# A nanobody against a single-stranded DNA-binding protein

The surface this nanobody covers is built mostly from β-strands, with exposed backbone edges and hydrophobic side chains interspersed with charged ones. It belongs to a single-stranded DNA-binding protein from a Deltaproteobacteria bacterium. Every structure and binding effect described here is computed rather than measured.

Target sequence: MNRVFMTGKVEAKPQIVYTPRGDKFMLFPLRVGEGDFLIDVECQGDPSVPYPDAAPGRSVMVSGMLIRKKLRSREIVKLKAHKIFWMEE

Starting nanobody: QVQLVESGGGSVQAGGSLRLSCAASGNIDSIYTMGWFRQAPGKEREGVAALLLVDGSAYYADSVKGRFTVSLDNAKNTVYLQMNSLKPEDTALYYCAAITSSSSIPALLKPSYAYWGQGTQVTVSA

Computed backbone of the complex, before any changes:
Amino acid sequence: MNRVFMTGKVEAKPQIVYTPRGDKFMLFPLRVGEGDFLIDVECQGDPSVPYPDAAPGRSVMVSGMLIRKKLRSREIVKLKAHKIFWMEE
Amino acid sequence: QVQLVESGGGSVQAGGSLRLSCAASGNIDSIYTMGWFRQAPGKEREGVAALLLVDGSAYYADSVKGRFTVSLDNAKNTVYLQMNSLKPEDTALYYCAAITSSSSIPALLKPSYAYWGQGTQVTVSA
Repeated sequence: MNRVFMTGKVEAKPQIVYTPRGDKFMLFPLRVGEGDFLIDVECQGDPSVPYPDAAPGRSVMVSGMLIRKKLRSREIVKLKAHKIFWMEE
Repeated sequence: QVQLVESGGGSVQAGGSLRLSCAASGNIDSIYTMGWFRQAPGKEREGVAALLLVDGSAYYADSVKGRFTVSLDNAKNTVYLQMNSLKPEDTALYYCAAITSSSSIPALLKPSYAYWGQGTQVTVSA
């Protein structure tokens, strides 16, 4: 099982982007509170559901899984979000 | 230290195609993401496309999806932006940029990019 729950703050304004196949994603860096580190969050969207316009500093909890990708000396870890809980500011 | 040099800009009629090149040199093994940005007169610089080098994932802005393709030639350390079905609103100065942090946001966020080229002009006439 690969399931994590992380709370933190949006470090930079989320961006809506598209893959070559036309899949819609929301991407943003999450600053995780207890560990004080950044992790890239990617959330594949339903095209019929609008994403909230979150400002940097917005508190969130993200449920999802960690994905490690490695090529030679390059290594990244992404948080592939299943659900994002936008907290009240 | 990373140096980026763009080329391939020019003038083309609407509906035409251009391919931009971005040659990377220096500490290229530190690059996690290559991105393309553009800036039209009087507008903010905006992200167009990004390529995550670790797995080849590509992401595009809504305004160019389905028309632009980013790709990499590892042997030449060169990233390309193939621009098809060009429109007059694609007219801009196009910049190549690189992220060298493992906290890579393959997003089209300008502040994430540490290294920038000088830009190459693309002009699309009606």

Numbering is sequential along each chain, with no antibody scheme. Initially, the binder's CDR1 lies by target R74 to I76, CDR2 reaches from target K69 to V17, and CDR3 meets target Q15 and L27. Framework Y60 forms a backbone hydrogen bond with target Y18. Each variant is compared with the parent sequence, the best design so far.

## Y59→R

Binder Y59, in CDR2, rests against target V17, T19 and L27 and hydrogen-bonds to E42. With arginine, predicted binding is much weaker, and no reliable pose emerges. Arginine could in principle pair with E42, but probably cannot replace the ring on this largely nonpolar patch.

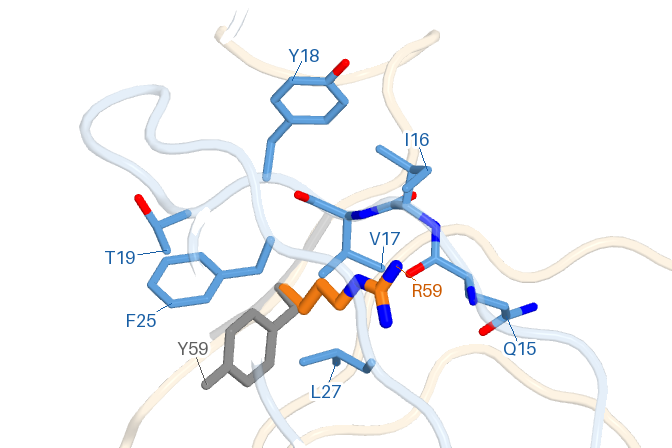
Y59→R overlaid on the parent pose near target V17, T19 and L27, with the old side chain gray, the new one orange and target residues blue. The close-ups each come from a single predicted structure, whose polar contacts are dashed; the description keeps to bonds found in a majority of the models.

## A58→L and Y59→L

Binder A58 touches target P20, beside the patch covered by Y59. Making both leucine has a strongly negative predicted effect and leaves the pose uncertain. Losing the tyrosine's ring and hydroxyl is a plausible cause, though the two edits are not separated.

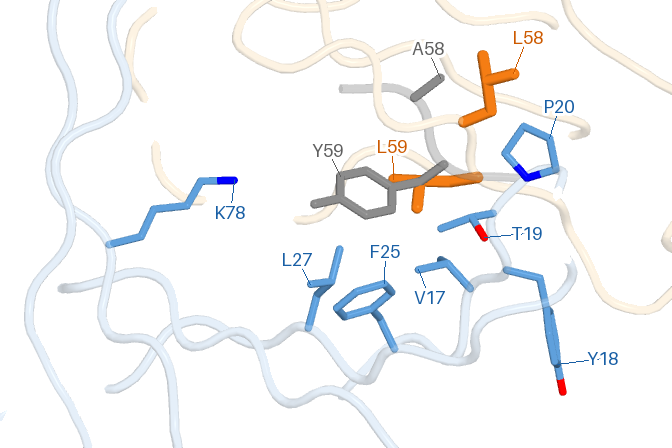
A58→L and Y59→L near target V17, T19, P20 and L27.

## S103→G

Binder S103, in CDR3, has no consistent target contact. Predicted binding is essentially unchanged with glycine, which only grazes target D40. The serine side chain apparently contributes little.

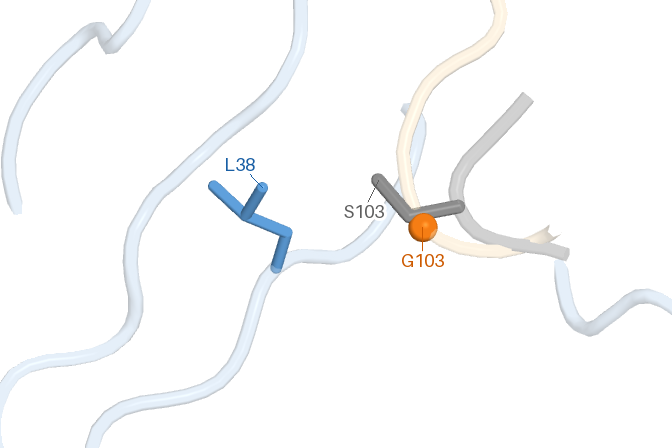
S103→G beside target L38.

## A58→I

Binder A58 offers target P20 only a methyl group. With isoleucine, the predicted effect is strongly positive, and this variant becomes the parent sequence. I58 still meets P20, and binder Y59 gains contact with target F25. A larger hydrophobic group probably covers the proline ring better. The gain comes despite losing binder I28's backbone hydrogen bond to target R74 and binder D55's salt bridge to target K69.

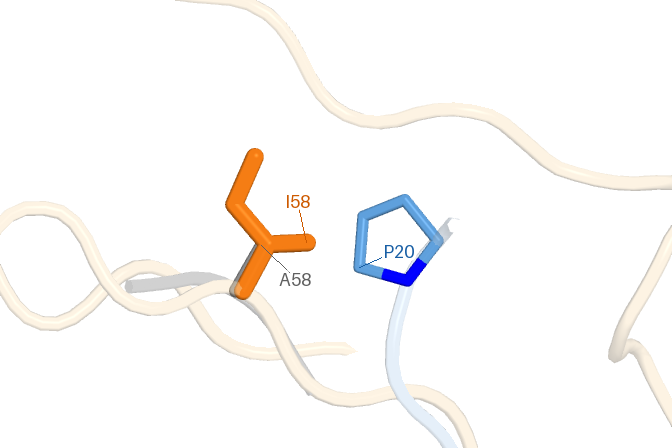
A58→I beside target P20.

## L108→S

In CDR3, binder L108 leans on target V17. Serine makes predicted binding far weaker, with no dependable pose. A small polar side chain presumably leaves the valine uncovered.

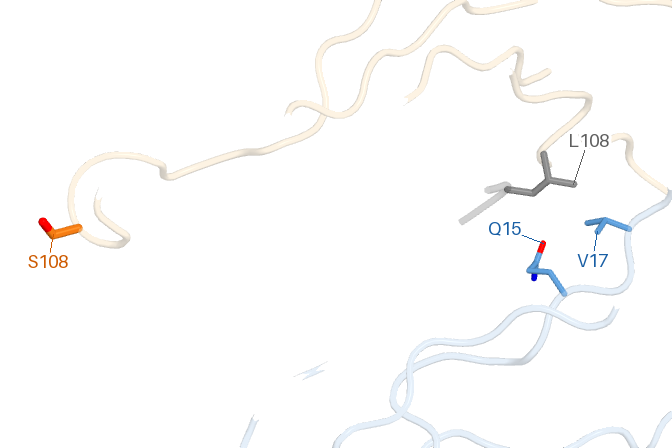
L108→S overlaid on the parent pose near target Q15 and V17.

## Y32→W

Binder Y32, in CDR1, lies against target R74 and I76. The predicted effect of tryptophan is negative. W32 keeps R74 but loses I76, and binder Y59 loses its hydrogen bond to target E42. The larger ring may fit poorly enough to shift the binder.

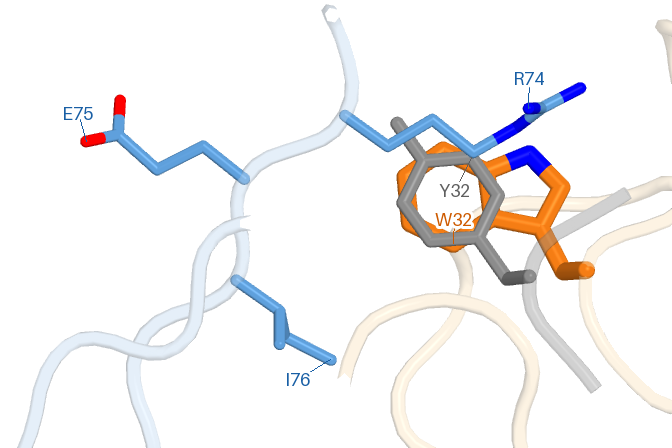
Y32→W near target R74, E75 and I76.

## I31→V and Y32→V

Binder I31 hydrogen-bonds through its backbone to target R74, while Y32 touches R74 and I76. Two valines give weaker predicted binding. V31 keeps the backbone bond and binder D55 regains its salt bridge to target K69, but V32 misses I76. That loss, shared with tryptophan, suggests tyrosine has a suitable shape, although the edit at 31 may also contribute.

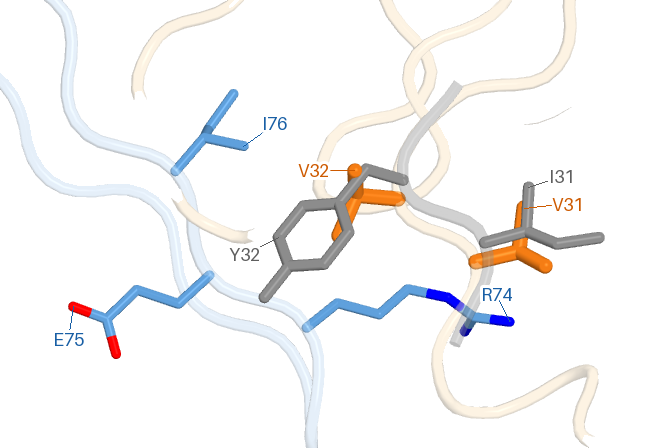
I31→V and Y32→V near target R74, E75 and I76.

## I105→F and L109→R

In CDR3, binder I105 touches target I76 and makes a backbone hydrogen bond to D40, while L109 skims target A12, Q15 and P29. Together the edits have a positive predicted effect, and both enter the parent sequence. F105 lies against target L27 and D40; R109 touches A12 and bonds through its backbone to Q15. Binder D55 also gains contact with target I76. The flat ring may suit the strand surface, but neither edit can be credited alone.

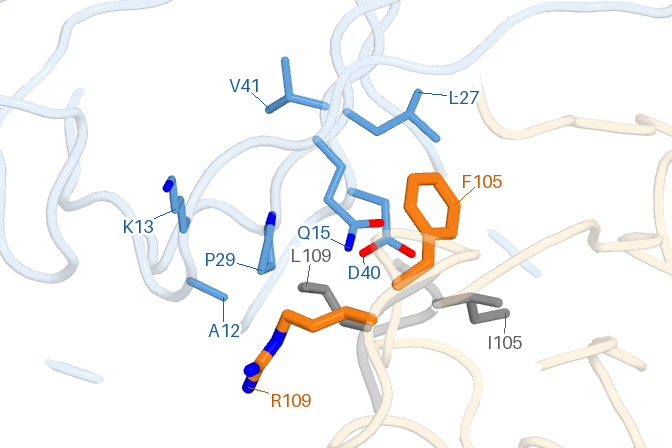
I105→F and L109→R near target A12, Q15, L27 and D40.

## Y59→R with the updated CDR2 and CDR3

In this parent sequence, binder Y59 still covers target V17, T19 and L27 and bonds to E42. Arginine again has a strongly negative predicted effect and yields no trustworthy pose. The edits elsewhere do not appear to relieve the need for tyrosine.

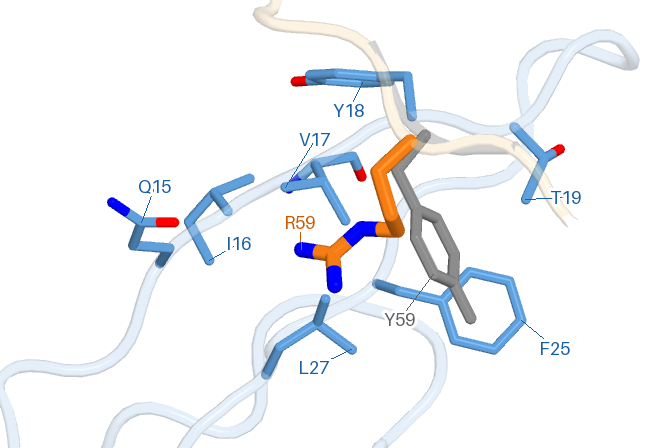
Y59→R overlaid on the parent pose near target V17, T19 and L27.

## S103→N

Binder S103 now brushes target L38. Predicted binding is stronger with asparagine, which is carried into the parent sequence. N103 settles against L38, binder S104 and F105 gain backbone hydrogen bonds to target D40, and F105 reaches target E42. Binder R109 lets go of target A12. The longer side chain may steady CDR3 where its backbone can bond to the strand.

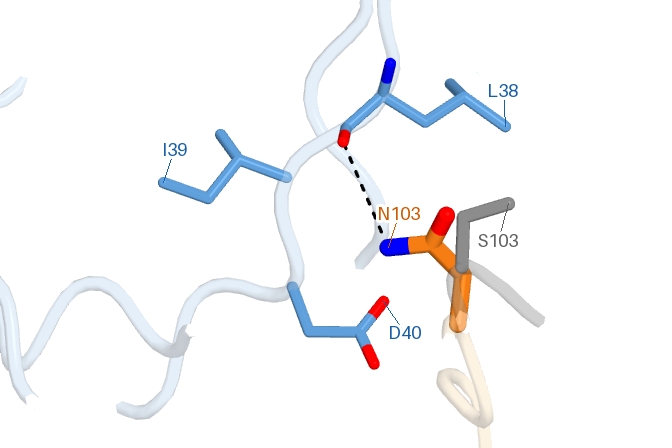
S103→N near target L38, I39 and D40.

## D29→E and D55→I

Binder D29, in CDR1, has only slight contact with target R74. D55, in CDR2, touches target K69 and I76 and now forms a salt bridge with K78. This pair of edits weakens predicted binding sharply, and the pose becomes unreliable. Removing a negative charge between lysines is the likelier cause, but neither edit is tested alone.

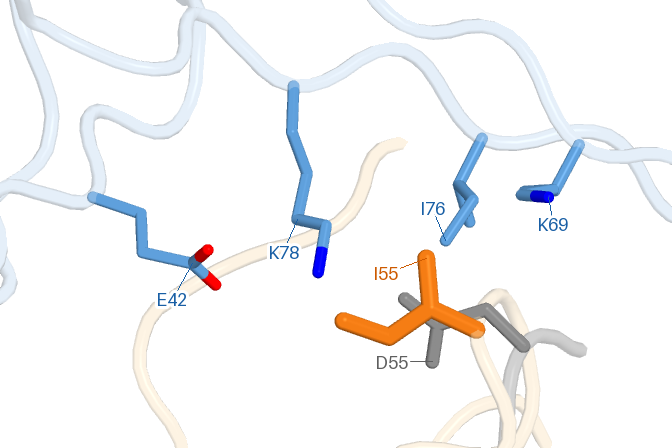
D55→I overlaid on the parent pose near target K69, I76 and K78.

## V54→W

Binder V54, in CDR2, nestles among target K69, K70, L71, R74 and I76. For tryptophan, the predicted effect is strongly negative. W54 reaches K78 but leaves K70 and R74. Binder Y59, F105 and P106 pick up contacts, yet backbone hydrogen bonds from binder I31 to target R74 and binder S104 to target D40 disappear. The bulky ring probably displaces the binder from a site sized for valine.

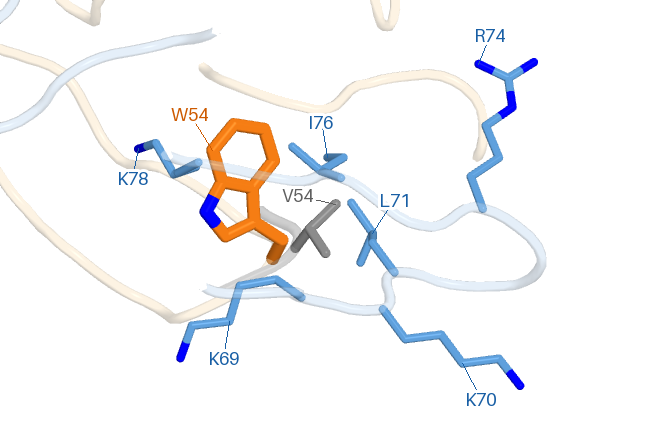
V54→W among target K69, K70, L71, R74, I76 and K78.

## Y32→Q and L108→Y

Binder Y32 contacts target R74 and I76; L108 touches target Q15 and V17 and makes a backbone hydrogen bond to Q15. Much weaker predicted binding follows, without a credible pose. Glutamine lacks the ring at 32, and tyrosine may crowd the site at 108. Either or both could be responsible.

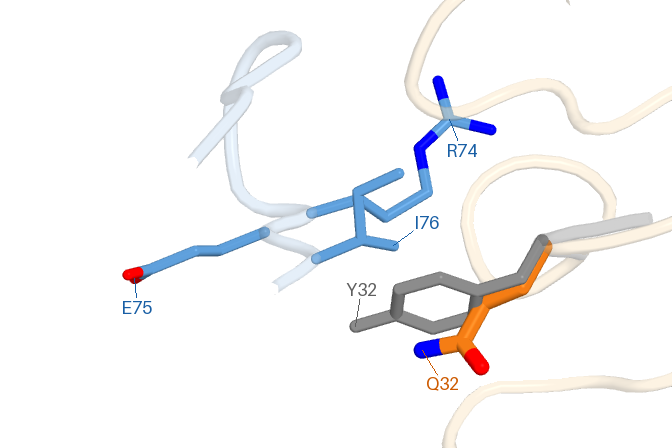
Y32→Q overlaid on the parent pose near target R74, E75 and I76.

## F105→Y

Binder F105 spreads over target L27, F28, D40, V41 and E42, with a backbone hydrogen bond to D40. Adding a hydroxyl has a negative predicted effect. Y105 only grazes target P29, L38 and D40, and binder S104 loses its bond to D40, although binder R109 regains target A12 and Q15. The hydroxyl probably finds no room or partner where the phenyl ring sits.

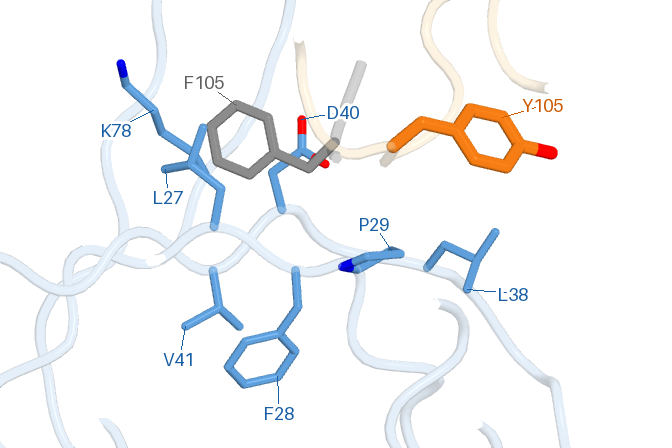
F105→Y near target L27, F28, P29, L38, D40 and V41.

## P106→V

Binder P106, in CDR3, sits against target A12, Q15 and P29. Valine leaves predicted binding weaker. V106 instead touches target D40 and bonds to it through its backbone, while binder S104 loses its own bond there and F105 leaves target V41 and E42. Proline's rigidity likely keeps the loop in register.

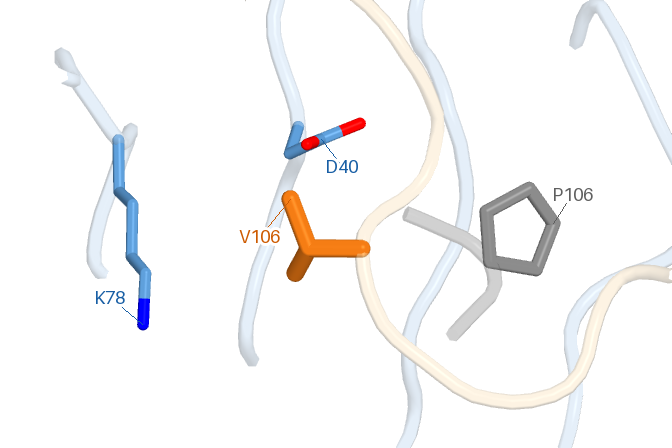
P106→V near target D40 and K78, with the parent binder overlaid on the new pose.

## N103→G

Binder N103 rests on target L38. The predicted effect of glycine is negative. G103 has no lasting contact, binder S104 loses its bond to target D40, and binder F105 and V54 lose target F28 and L71, respectively. Glycine matched serine in the starting design, so the cost here probably reflects losing the support asparagine adds.

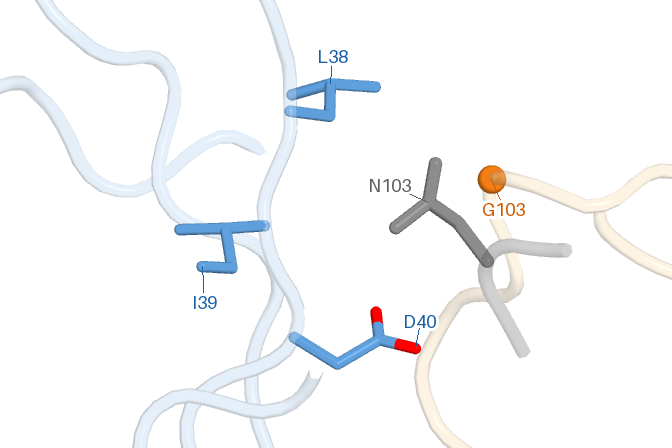
N103→G near target L38, I39 and D40.

## The resulting design

The best design overall carries A58→I, S103→N, I105→F and L109→R. Its predicted binding is much stronger than the starting nanobody's, and its interface is modelled with confidence.

Final sequence: QVQLVESGGGSVQAGGSLRLSCAASGNIDSIYTMGWFRQAPGKEREGVAALLLVDGSIYYADSVKGRFTVSLDNAKNTVYLQMNSLKPEDTALYYCAAITSSNSFPALRKPSYAYWGQGTQVTVSA

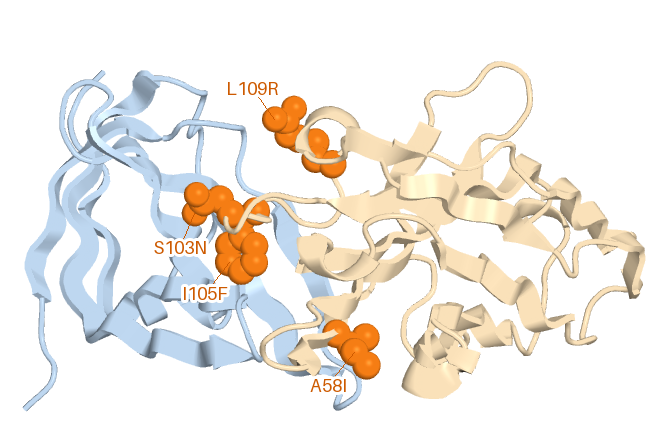
The whole final complex, with the target pale blue, the binder pale orange and side chains that differ from the start as orange spheres.

## What this target wants from a binder

In CDR2, the predictions favor tyrosine at 59, covering target V17, T19 and L27 while bonding to E42, and isoleucine at 58 against target P20. They favor a compact hydrophobic residue at 54 and, less certainly, aspartate at 55 near target K69 and K78. In CDR1, tyrosine at 32 spans target R74 and I76. Framework Y60, D62 and K65 meet target Y18 but remain untested.

In CDR3, they favor asparagine at 103 against target L38, phenylalanine at 105 by target L27, proline at 106, and leucine at 108 on target V17. The accompanying backbone hydrogen bonds to target D40 and Q15 appear worth preserving. R109 has no steady contact in the final model, so its value is unclear.

The predictions disfavor tryptophan at binder 32 or 54, arginine at 59, tyrosine at 105, serine at 108, and giving up N103 for glycine or P106 for valine. Added bulk seems useful only where it fits without displacing the rest of the interface.